The target is biotin--[biotin carboxyl-carrier protein] ligase from Hyphomicrobium, and the binder is a nanobody, with each chain numbered sequentially as shown.

Target sequence: MSDVPASLPEGTRLVHLEEVDGTNAEAMRRVLAGEGGPLWLTAERQTAGRGRSGRAWTSEPGNLFASFVVTIDCPPATAAQLSLVAGVAVIDALGDAGDVPGLRLKWPNDILVDTAKTGGILVESTSRPGRKGTVAVVGVGLNLAAAPQDLGRAATYLAAHGLALSPRDALCFLAHTMNDWIRIWHGGDGFAPVREAWLERAGPLGEAMSVNAADGPVSGTFAGLDDDGALLLDTADGRQLSFAFGDVTLAAKDDHA
Starting nanobody, the first template: QVQLVETGGGLVQPGGSLKLSCAASGSILSIYIMGWYRQAPGKQRELVATMNTGGKTYSEDSVKGRFTISRDNAKNTVYLQMNSLKPEDTAVYYCNALDIKPRRKHYWGQGTQVTVSS

Co-folded model of the target and the binder:
């Protein structure tokens, strides 16, 4: 285990709230009122936590609920790449904190141990009137001490896998790796090395999966990402499909048929 | 493994200029994301300026327009040109090479002191 950084990176502010509807929602309200970061906003509890596509994010005591506010010199469409940037940063933060076999990324915004979800990322962005740059809100939820029960998908938490990490220590690791990977990303000019790093932390090529796209589910095997970060899927009929958005479901553990 | 040596620090009056140098050995600088950091007493290191492998640069808001990072590949050296210096720029300045292969790793120089006093 690497030493926990003593504090957040210099110049980065921290706001910790006891309770909030959601850290992304509160961060976005502050952005609309003029906040440009760099700011980490965390909460002990969220009463209406959000995942991607409006799904609920369950709040459990001892978990990390954090949003990073940052202004980036890039178009808003390019700021969407921050979901992949944040994924790499989370894996590296947890790796700096300790060894968790099976820790990996699932496109586009899930953090897994093997096939069970242990975290998620939600990126939102906007432009401020009369201000240069895109302001991004990078939400990170990590199951450190507990996982939601019986929510229709496999979930886990990091303490169950030998990594006992307080929300404050997790935040300190993450704040430093987030700064590193945003520096590498360089407003999109460095997306190629981010894509490579993401693939190194993802599941294996050839892994069976289904993409729940706009036109319904499509099954195939994981073929990586294209140059823009869209998911590549090899289908049984020999075609390779590309998805800019969607939800990935991994093959069910053990088909008992 | 890259080794980094900073030179060019010193004492300067407010409004003055300095040029820091960071000479690298053991590896070619252009394969790293290069950066200058500074650390004032009682504070953590903070990034001041960075250059990606393609040569594109970024400076933090506190020094934007005053500090410029540049690179000379023939000399395997990165520079920080510091103009319009202020007392709040007083710090130890560190050169940094950030490698991402196979893992994210920072390589640091020993640092050079910059003191802006009046």
């Amino acid at each position: 285990m690497s030493d926990v950084p003593a504090s957040l990176p210099e110049g980065t502010r921290l706001v910790h709230l006891e309770e909030v509807d959601g850290t992304n929602a509160e961060a976005m309200r502050r952005v609309l009122a003029g906040e440009g970061g760099p700011l980490w906003l965390t909460a002990e509890r969220q009463t209406a936590g959000r995942g991607r596509s409006g799904r609920a994010w369950t709040s459990e005591p001892g978990n990390l609920f954090a949003s990073f506010v940052v202004t980036i010199d890039c178009p808003p469409a390019t700021a969407a790449q921050l979901s992949l940037v944040a994924g790499v940063a989370v894996i590296d933060a947890l790796g700096d904190a300790g060894d968790v076999p099976g820790l990996r990324l699932k496109w586009p915004n899930d953090i897994l141990v093997d096939t069970a979800k242990t975290g998620g990322i939600l990126v939102e962005s906007t432009s401020r009137p009369g201000r240069k740059g895109t302001v991004a809100v990078v939400g990170v939820g990590l199951n450190l001490a507990a996982a939601p029960q019986d929510l229709g998908r496999a979930a886990t938490y990091l303490a169950a896998h030998g990594l006992a990490l307080s929300p404050r220590d997790a935040l300190c690791f993450l704040a430093h790796t987030m700064n590193d990977w945003i520096r590498i990303w360089h407003g999109g000019d460095g997306f190629a090395p981010v894509r490579e790093a993401w693939l190194e932390r993802a599941g294996p090529l050839g892994e069976a999966m289904s993409v729940n796209a706009a036109d319904g589910p499509v099954s195939g095997t994981f073929a990586g990402l294209d140059d823009d970060g869209a998911l590549l899927l090899d289908t049984a009929d020999g075609r390779q499909l590309s998805f800019a958005f969607g939800d990935v479901t991994l093959a069910a553990k053990d088909d008992h048929a | 493994q890259v080794q980094l040596v900073e030179t060019g620090g010193g004492l300067v009056q407010p409004g003055g200029s300095l040029k820091l140098s960071c000479a690298a050995s053991g590896s070619i600088l252009s394969i790293y994301i290069m950066g200058w950091y500074r650390q004032a007493p009682g504070k953590q290191r903070e990034l001041v300026a960075t250059m990606n492998t393609g040569g594109k640069t970024y400076s933090e808001d506190s020094v934007k327009g005053r500090f410029t990072i540049s690179r000379d590949n023939a000399k395997n050296t990165v520079y920080l040109q510091m103009n319009s210096l202020k007392p709040e720029d007083t710090a130890v300045y560190y050169c940094n090479a950030l490698d991402i292969k196979p893992r994210r790793k920072h390589y640091w120089g020993q640092g050079t002191q910059v003191t802006v006093s009046s």

Every structure here is a computer model, and every effect on binding was predicted by scoring those modelled interfaces, not measured in a laboratory.

What happens when G54D/K101G/P102R puts an acid in CDR2, removes a lysine side chain in CDR3 and replaces the neighbouring proline with arginine? The combination is expected to enhance affinity, so this variant becomes the new template; any variant that scores no better is dropped. Lys101 had a salt bridge with the target's Glu196, and Gly101 instead makes a backbone hydrogen bond to Arg201. Pro102 made only slight contact with Glu200, whereas the Arg102 side chain hydrogen-bonds to the backbone of the target's Leu103 and Arg201 and lies against Arg201. Asp54 just grazes Ala192. The whole pose shifts too: Ile100 gains a backbone hydrogen bond to Arg201, while Ile33, Met34 and Tyr37 lose theirs to Arg183. The longer, polar Arg102 probably helps, but the three mutations were not separated.

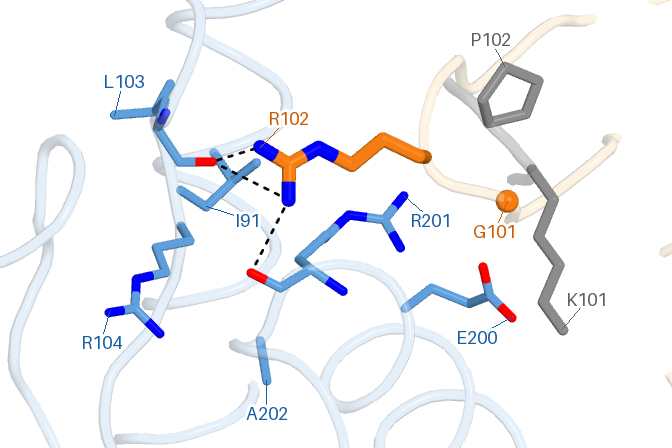
P102R and K101G, with the old binder laid onto the new pose: old side chains gray, new ones orange, and target residues, including Glu200 and Arg201, blue. Throughout, dashed lines are the polar contacts of just the one model drawn; some don't hold up in repeat predictions, and the text doesn't count them.

Gly101 is now the smallest residue possible; what does G101W, the largest side chain, do in its place? Computed binding goes down sharply, and the template stays. Trp101 does find surface to cover, packing against the target's Glu196 and Glu200. In exchange, the backbone hydrogen bond from position 101 to Arg201 disappears, and neighbouring Arg102 loses its hydrogen bond to the backbone of Leu103 and its packing on Arg201. A likely reason is size: the bulky ring seems to cost more contacts than it brings.

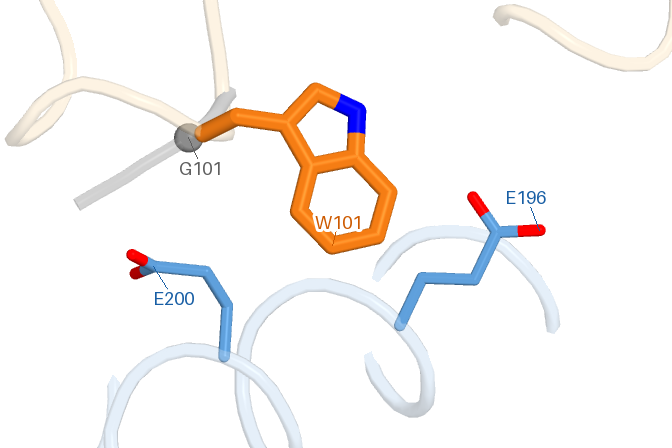
G101W beside the target's Glu196 and Glu200.

Does D54E, which keeps the negative charge in CDR2 but lengthens the side chain slightly, make any difference? It is predicted to be strongly damaging, so Asp54 remains. In the template, Asp54 makes only marginal contact with the target's Ala192, and with Glu54 the modelling settles on no reliable pose. So small a contact does not explain so large a loss, and the cause is best left open.

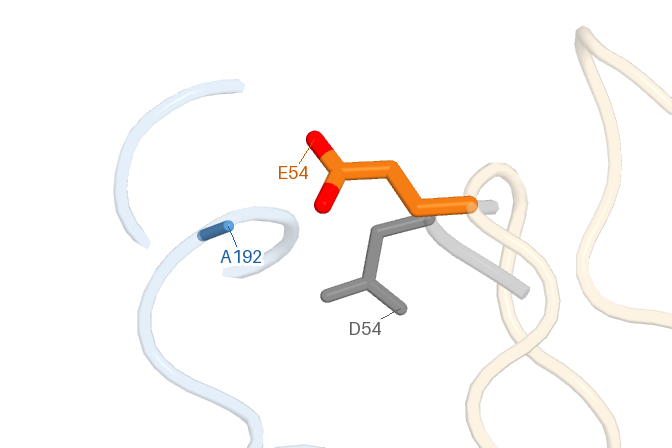
D54E laid onto the earlier design's pose, near the target's Ala192.

How does the template respond to T53F/K56N/R102S, which adds an aromatic ring in CDR2 and removes two positive charges, one in CDR2 and one in CDR3? This variant is far inferior by the score, and it is not carried forward. Phe53 packs on the target's Pro193 and Glu196, where Thr53 made only light contact. Asn56 keeps the hydrogen bond to the backbone of Asp189 but cannot keep Lys56's salt bridge with that residue. Ser102 loses Arg102's hydrogen bonds and merely skims Glu200 and Arg201. Losing both charged side chains may outweigh the added ring, though the variant cannot divide the blame.

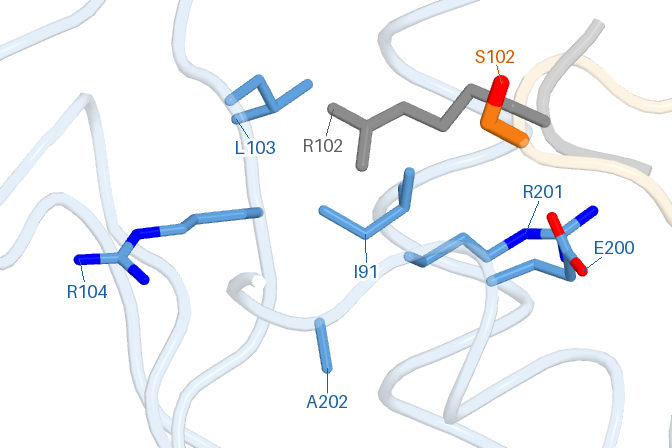
R102S near the target's Leu103, Glu200 and Arg201.

What if position 102 is changed alone, with R102Q swapping arginine for a shorter, uncharged but still polar side chain? A large predicted loss follows, and Arg102 is retained. Gln102 gives up the hydrogen bonds to the backbone of the target's Leu103 and Arg201, leaving only faint contact with Glu200 and Arg201. Elsewhere, Lys56 loses its salt bridge with Asp189, although Tyr58 gains a hydrogen bond to that residue's backbone. Polarity alone does not appear to replace arginine's reach here.

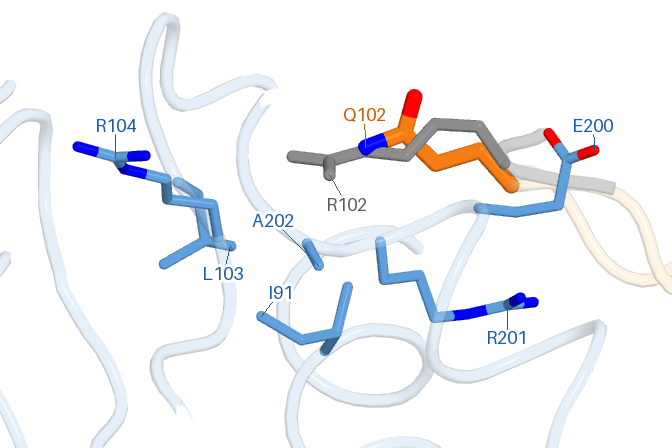
R102Q near the target's Leu103, Glu200 and Arg201.

Can the template accept N52H/I100V/R102E, with a ring in CDR2, a slightly smaller hydrophobic residue in CDR3 and a reversed charge beside it? The trio is expected to reduce affinity greatly, and the template is unchanged. It has three sets of contacts to lose: Asn52 hydrogen-bonds to the backbone of Ile184 and packs on Pro193; Ile100 packs on Trp181, Pro193 and Glu196; and Arg102 holds the backbone of Leu103 and Arg201. The variant yields no dependable pose. Glu102 would place a negative charge near the target's Glu200, a plausible handicap, but any of the three could be responsible.

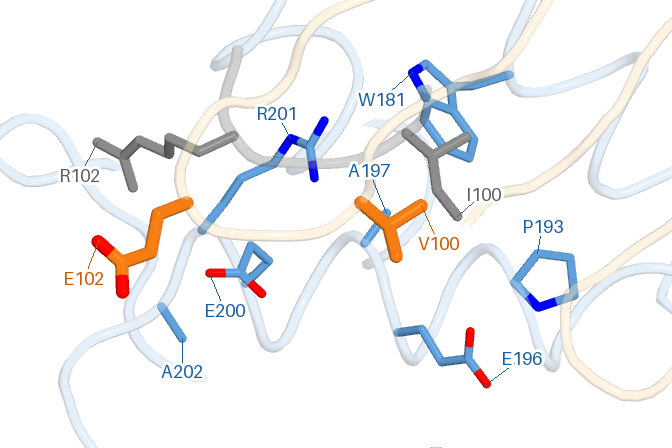
I100V and R102E near the target's Trp181, Pro193, Glu200 and Arg201.

Arg104 in CDR3 faces an acidic part of the target; what does R104Y do by trading its charge for an aromatic ring with a hydroxyl? Computed binding goes up, and this variant becomes the template. Arg104 packed on Asp92 and formed salt bridges with Asp92 and Asp96. Tyr104 gives up those bridges but packs on Asp92, Thr177, Asp180 and Trp181, and hydrogen-bonds to Asp180. His106 also gains a hydrogen bond to Asp180, while Ile100 loses its packing on Glu196. The likely advantage is that tyrosine combines broad aromatic contact with one polar interaction.

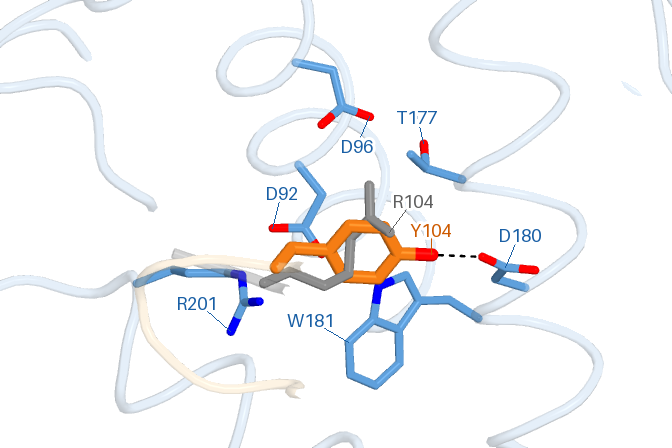
R104Y near the target's Asp92, Asp96, Asp180 and Trp181.

With Tyr104 in place, how does D54A/Y58W/G101T fare, altering two CDR2 positions and one in CDR3? By the score it is much inferior, and the template holds. Tyr58 packs on the target's His186 and Asp189 and hydrogen-bonds to Asp189; Gly101 supplies the backbone hydrogen bond to Arg201; Asp54 only brushes Ala192. No trustworthy pose emerges for the variant, so what becomes of these contacts is unknown. Trp58 is bulkier and lacks tyrosine's hydroxyl, a possible weakness, but the effects remain entangled.

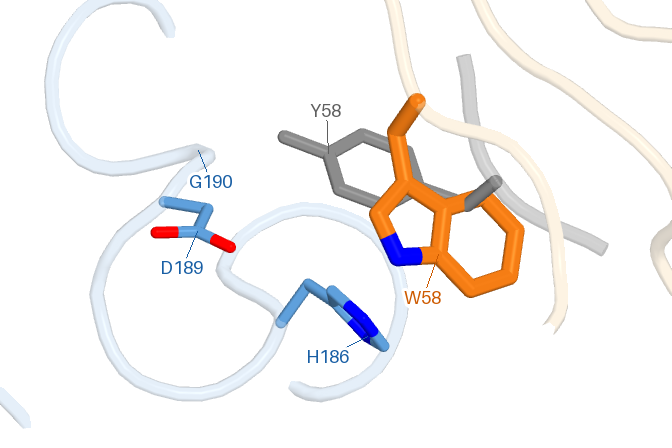
Y58W near the target's His186 and Asp189.

And I33R/T53Q/Y58N, which puts a charge in CDR1 and smaller or more polar changes in CDR2? This is predicted to be severely damaging, so none of the three is kept. Ile33 packs on the target's Ile184, Thr53 lightly touches Pro193 and Glu196, and Tyr58 engages His186 and Asp189. Again the model gives no firm pose. Replacing a greasy contact with a charged arginine is one reasonable suspect; losing the ring at position 58 is another.

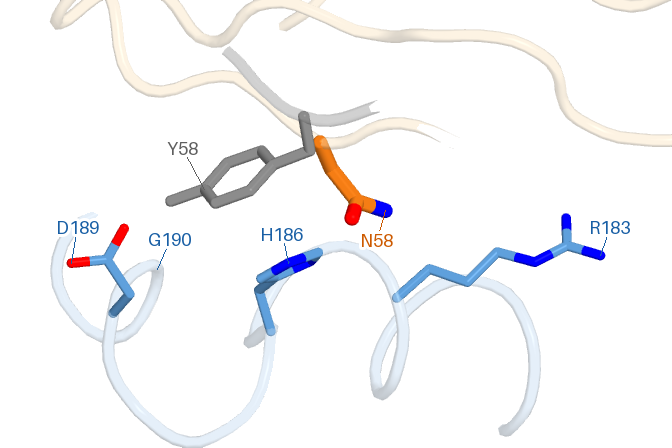
Y58N laid onto the earlier design's pose, near the target's His186 and Asp189.

What should be expected of I33V/D54L/Y104D, which trims a hydrophobic residue, removes one acid and introduces another? Affinity is predicted to fall steeply, and the template remains. Tyr104 has the most to lose, with its packing on Asp92, Thr177, Asp180 and Trp181 and its hydrogen bond to Asp180. The interface is not modelled with confidence once the mutations are made. Asp104 would bring negative charge towards Asp92 and Asp180, so repulsion is a fair inference, though Val33 and Leu54 may contribute.

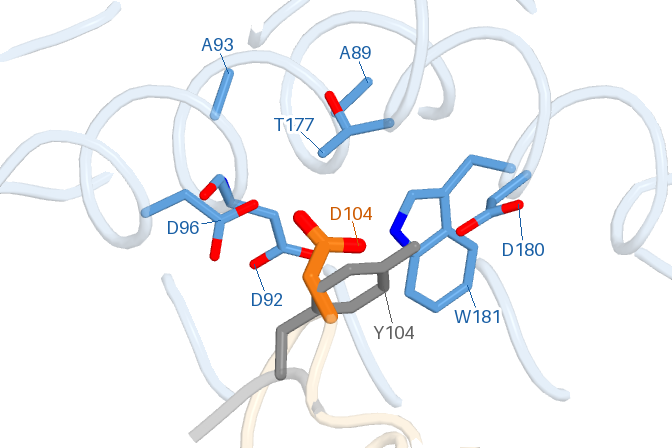
Y104D laid onto the earlier design's pose, near the target's Asp92, Asp96 and Asp180.

Is the ring at position 58 needed, or will Y58S, with a small side chain that keeps a hydroxyl, do? Computed binding drops heavily, and Tyr58 stays. Ser58 still touches the target's His186 but loses both the packing on Asp189 and the hydrogen bond to it. Lys56's salt bridge with Asp189 and Tyr104's packing on Asp180 vanish as well. Serine is probably too small to do tyrosine's job.

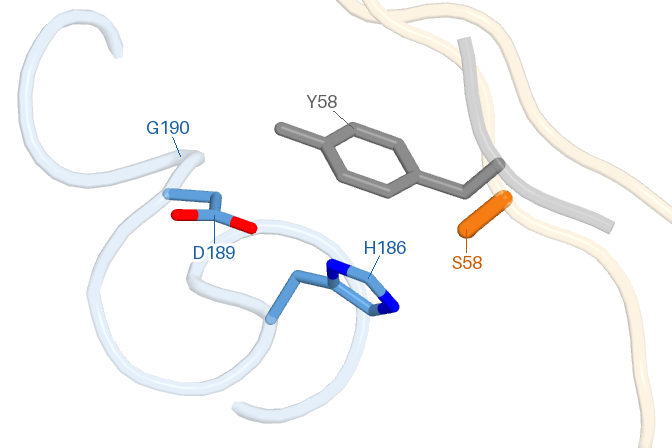
Y58S near the target's His186 and Asp189.

Could an all-hydrophobic set, I33L/I100V/Y104I, serve the interface better? No: a large predicted loss keeps the template in place. Leu33 packs on the target's Arg183 and Ile184. Val100 retains Trp181 but loses Pro193 and the backbone hydrogen bond to Arg201. Ile104 still packs on Asp92, Asp180 and Trp181, yet loses the hydrogen bond to Asp180. The pose shifts, bringing Tyr32 onto Ile184 and Pro193 while Asn52 loses its contacts with those same residues. New greasy contacts seem unable to repay the lost polar ones, but no single mutation can be singled out.

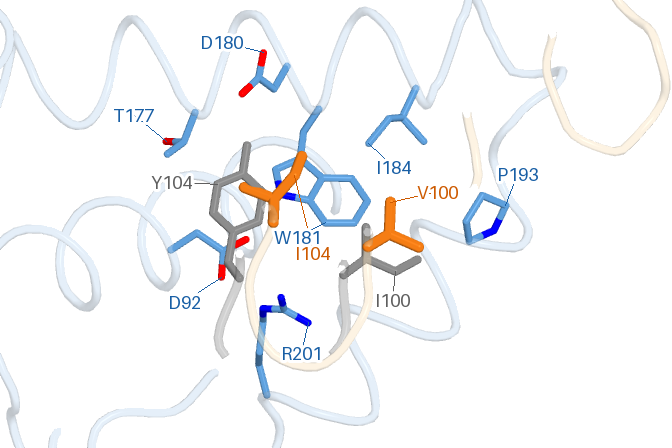
Y104I and I100V near the target's Asp92, Asp180, Trp181 and Pro193.

How much does the hydrophobic side chain at position 100 matter when I100S makes it small and polar? The variant is inferior by the score, a plain loss rather than a drastic one, and Ile100 is kept. Ser100 keeps the backbone hydrogen bond to Arg201 and some packing on Trp181, but loses contact with Pro193. Tyr104's packing also moves from Asp180 to Asp96. The smaller, less greasy side chain likely covers this surface less well.

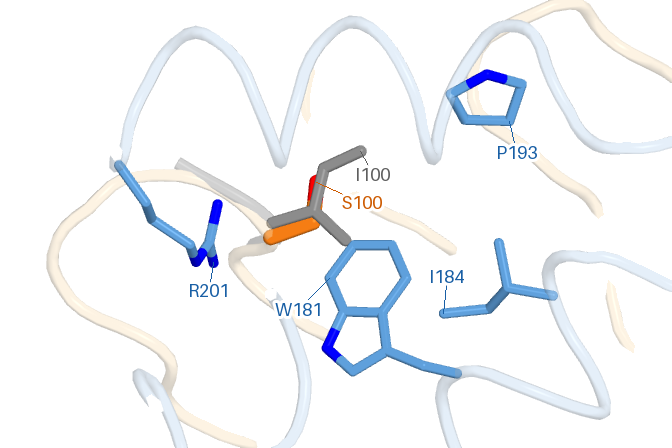
I100S near the target's Trp181, Pro193 and Arg201.

What does Y104I show on its own, exchanging the ring and hydroxyl for a branched hydrophobic side chain? It is expected to reduce affinity markedly, and Tyr104 survives. Ile104 packs only on the target's Asp92 and Trp181, without Thr177, Asp180 or the hydrogen bond. In CDR2, Asn52, Lys56 and Tyr58 each lose a polar contact, with Ile184 or Asp189. Hydrophobicity alone looks like a poor match for a site lined with acids.

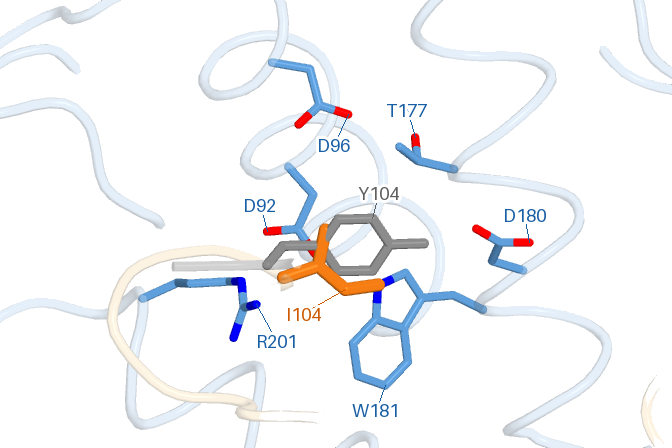
Y104I near the target's Asp92, Asp180 and Trp181.

If the ring stays and only the hydroxyl goes, as in Y104F, is the change tolerated? It is not: the predicted loss is large, and the template stands. Phe104 still packs on Asp92 and Trp181 but loses its contacts with Thr177 and Asp180, including the hydrogen bond to Asp180. The two side chains differ only by the hydroxyl, so that group appears to matter a great deal here.

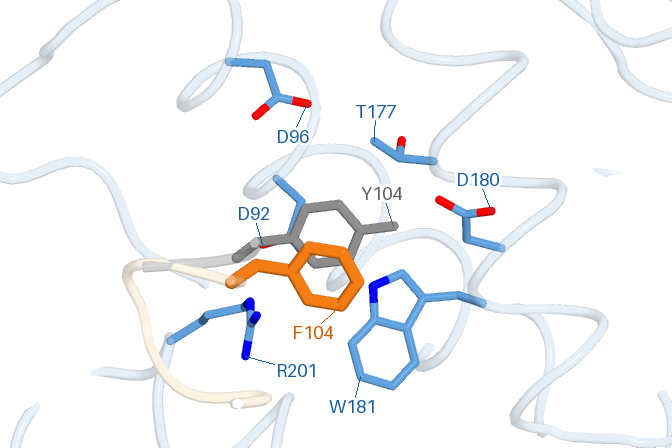
Y104F near the target's Asp92, Asp180 and Trp181.

His106 sits close by in CDR3; what follows when H106G deletes its side chain? The mutation is predicted to be highly damaging, and His106 remains. In the template, His106 hydrogen-bonds to the target's Asp180, the same residue Tyr104 uses. Glycine has no side chain to offer in return, and the modelled complex no longer has a well-defined pose. Losing that polar partner is the simplest explanation.

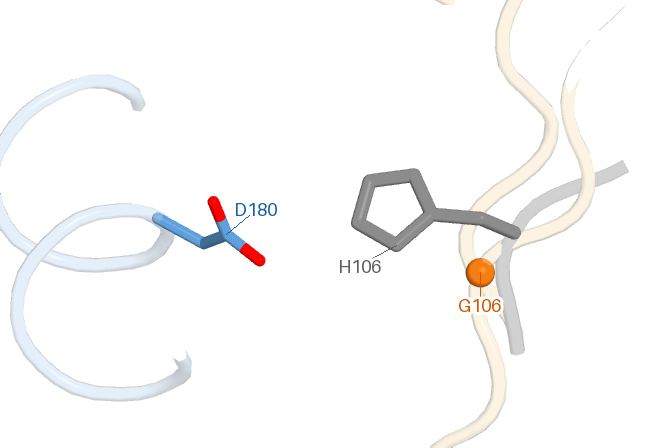
H106G near the target's Asp180.

Finally, how does K56E/R102P/Y104R fare, reversing a charge in CDR2 and changing two CDR3 positions? Its computed affinity is far below the template's, so all three mutations are rejected. Lys56 pairs with the target's Asp189 through a salt bridge and a hydrogen bond to its backbone, Tyr104 covers the Asp92 to Trp181 area, and Arg102 now only grazes Glu200. No convincing pose is found. Glu56 would set like charge against Asp189, a probable problem, though the other two changes cloud the picture.

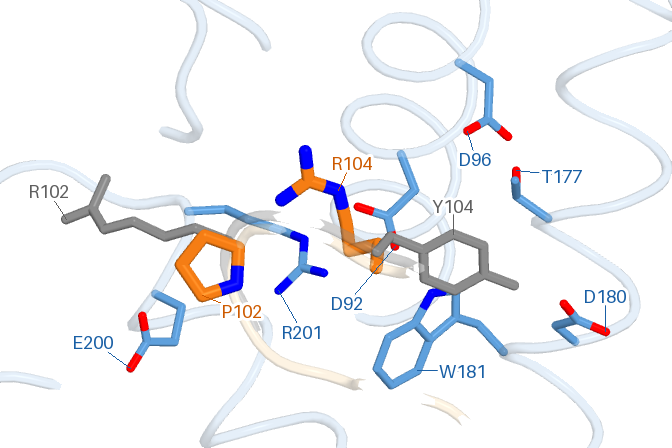
Y104R and R102P laid onto the earlier design's pose, near the target's Asp92, Asp180, Glu200 and Arg201.

The best design overall is therefore the starting nanobody with G54D/K101G/P102R/R104Y, predicted to bind far better than the start.

Final nanobody: QVQLVETGGGLVQPGGSLKLSCAASGSILSIYIMGWYRQAPGKQRELVATMNTDGKTYSEDSVKGRFTISRDNAKNTVYLQMNSLKPEDTAVYYCNALDIGRRYKHYWGQGTQVTVSS

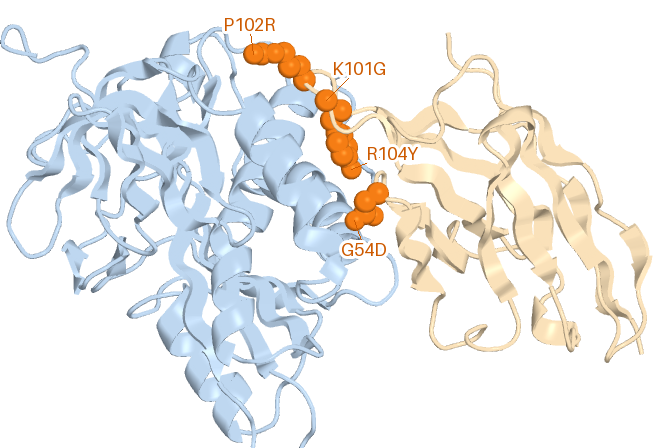
The whole final complex, with the target pale blue, the binder pale orange and the side chains that differ from the start as orange spheres.

What does this target want from a binder? At position 104, the predictions favor tyrosine, whose ring and hydroxyl both seem to count: phenylalanine and isoleucine each fail alone. His106 should stay as a polar partner for Asp180. At position 58 they favor tyrosine over serine; tryptophan and asparagine also fared badly, but only in combinations. Lys56 suits the acidic Asp189, although its replacements were never tested alone.

Position 100 favors a hydrophobic side chain, with isoleucine better than serine; valine appeared only in losing combinations. Ile33 and Asn52 also make contacts worth keeping, on similarly mixed evidence. Position 101 favors glycine over tryptophan, so bulk is best avoided there. Arginine at 102 outscored glutamine before Tyr104 arrived, but its contacts are slight in the final model, so its present role is less certain. Asp54 is favored over glutamate for reasons the contacts do not reveal. Above all, the predictions advise against adding negative charge opposite the target's acids, or trading polar contacts there for purely greasy ones.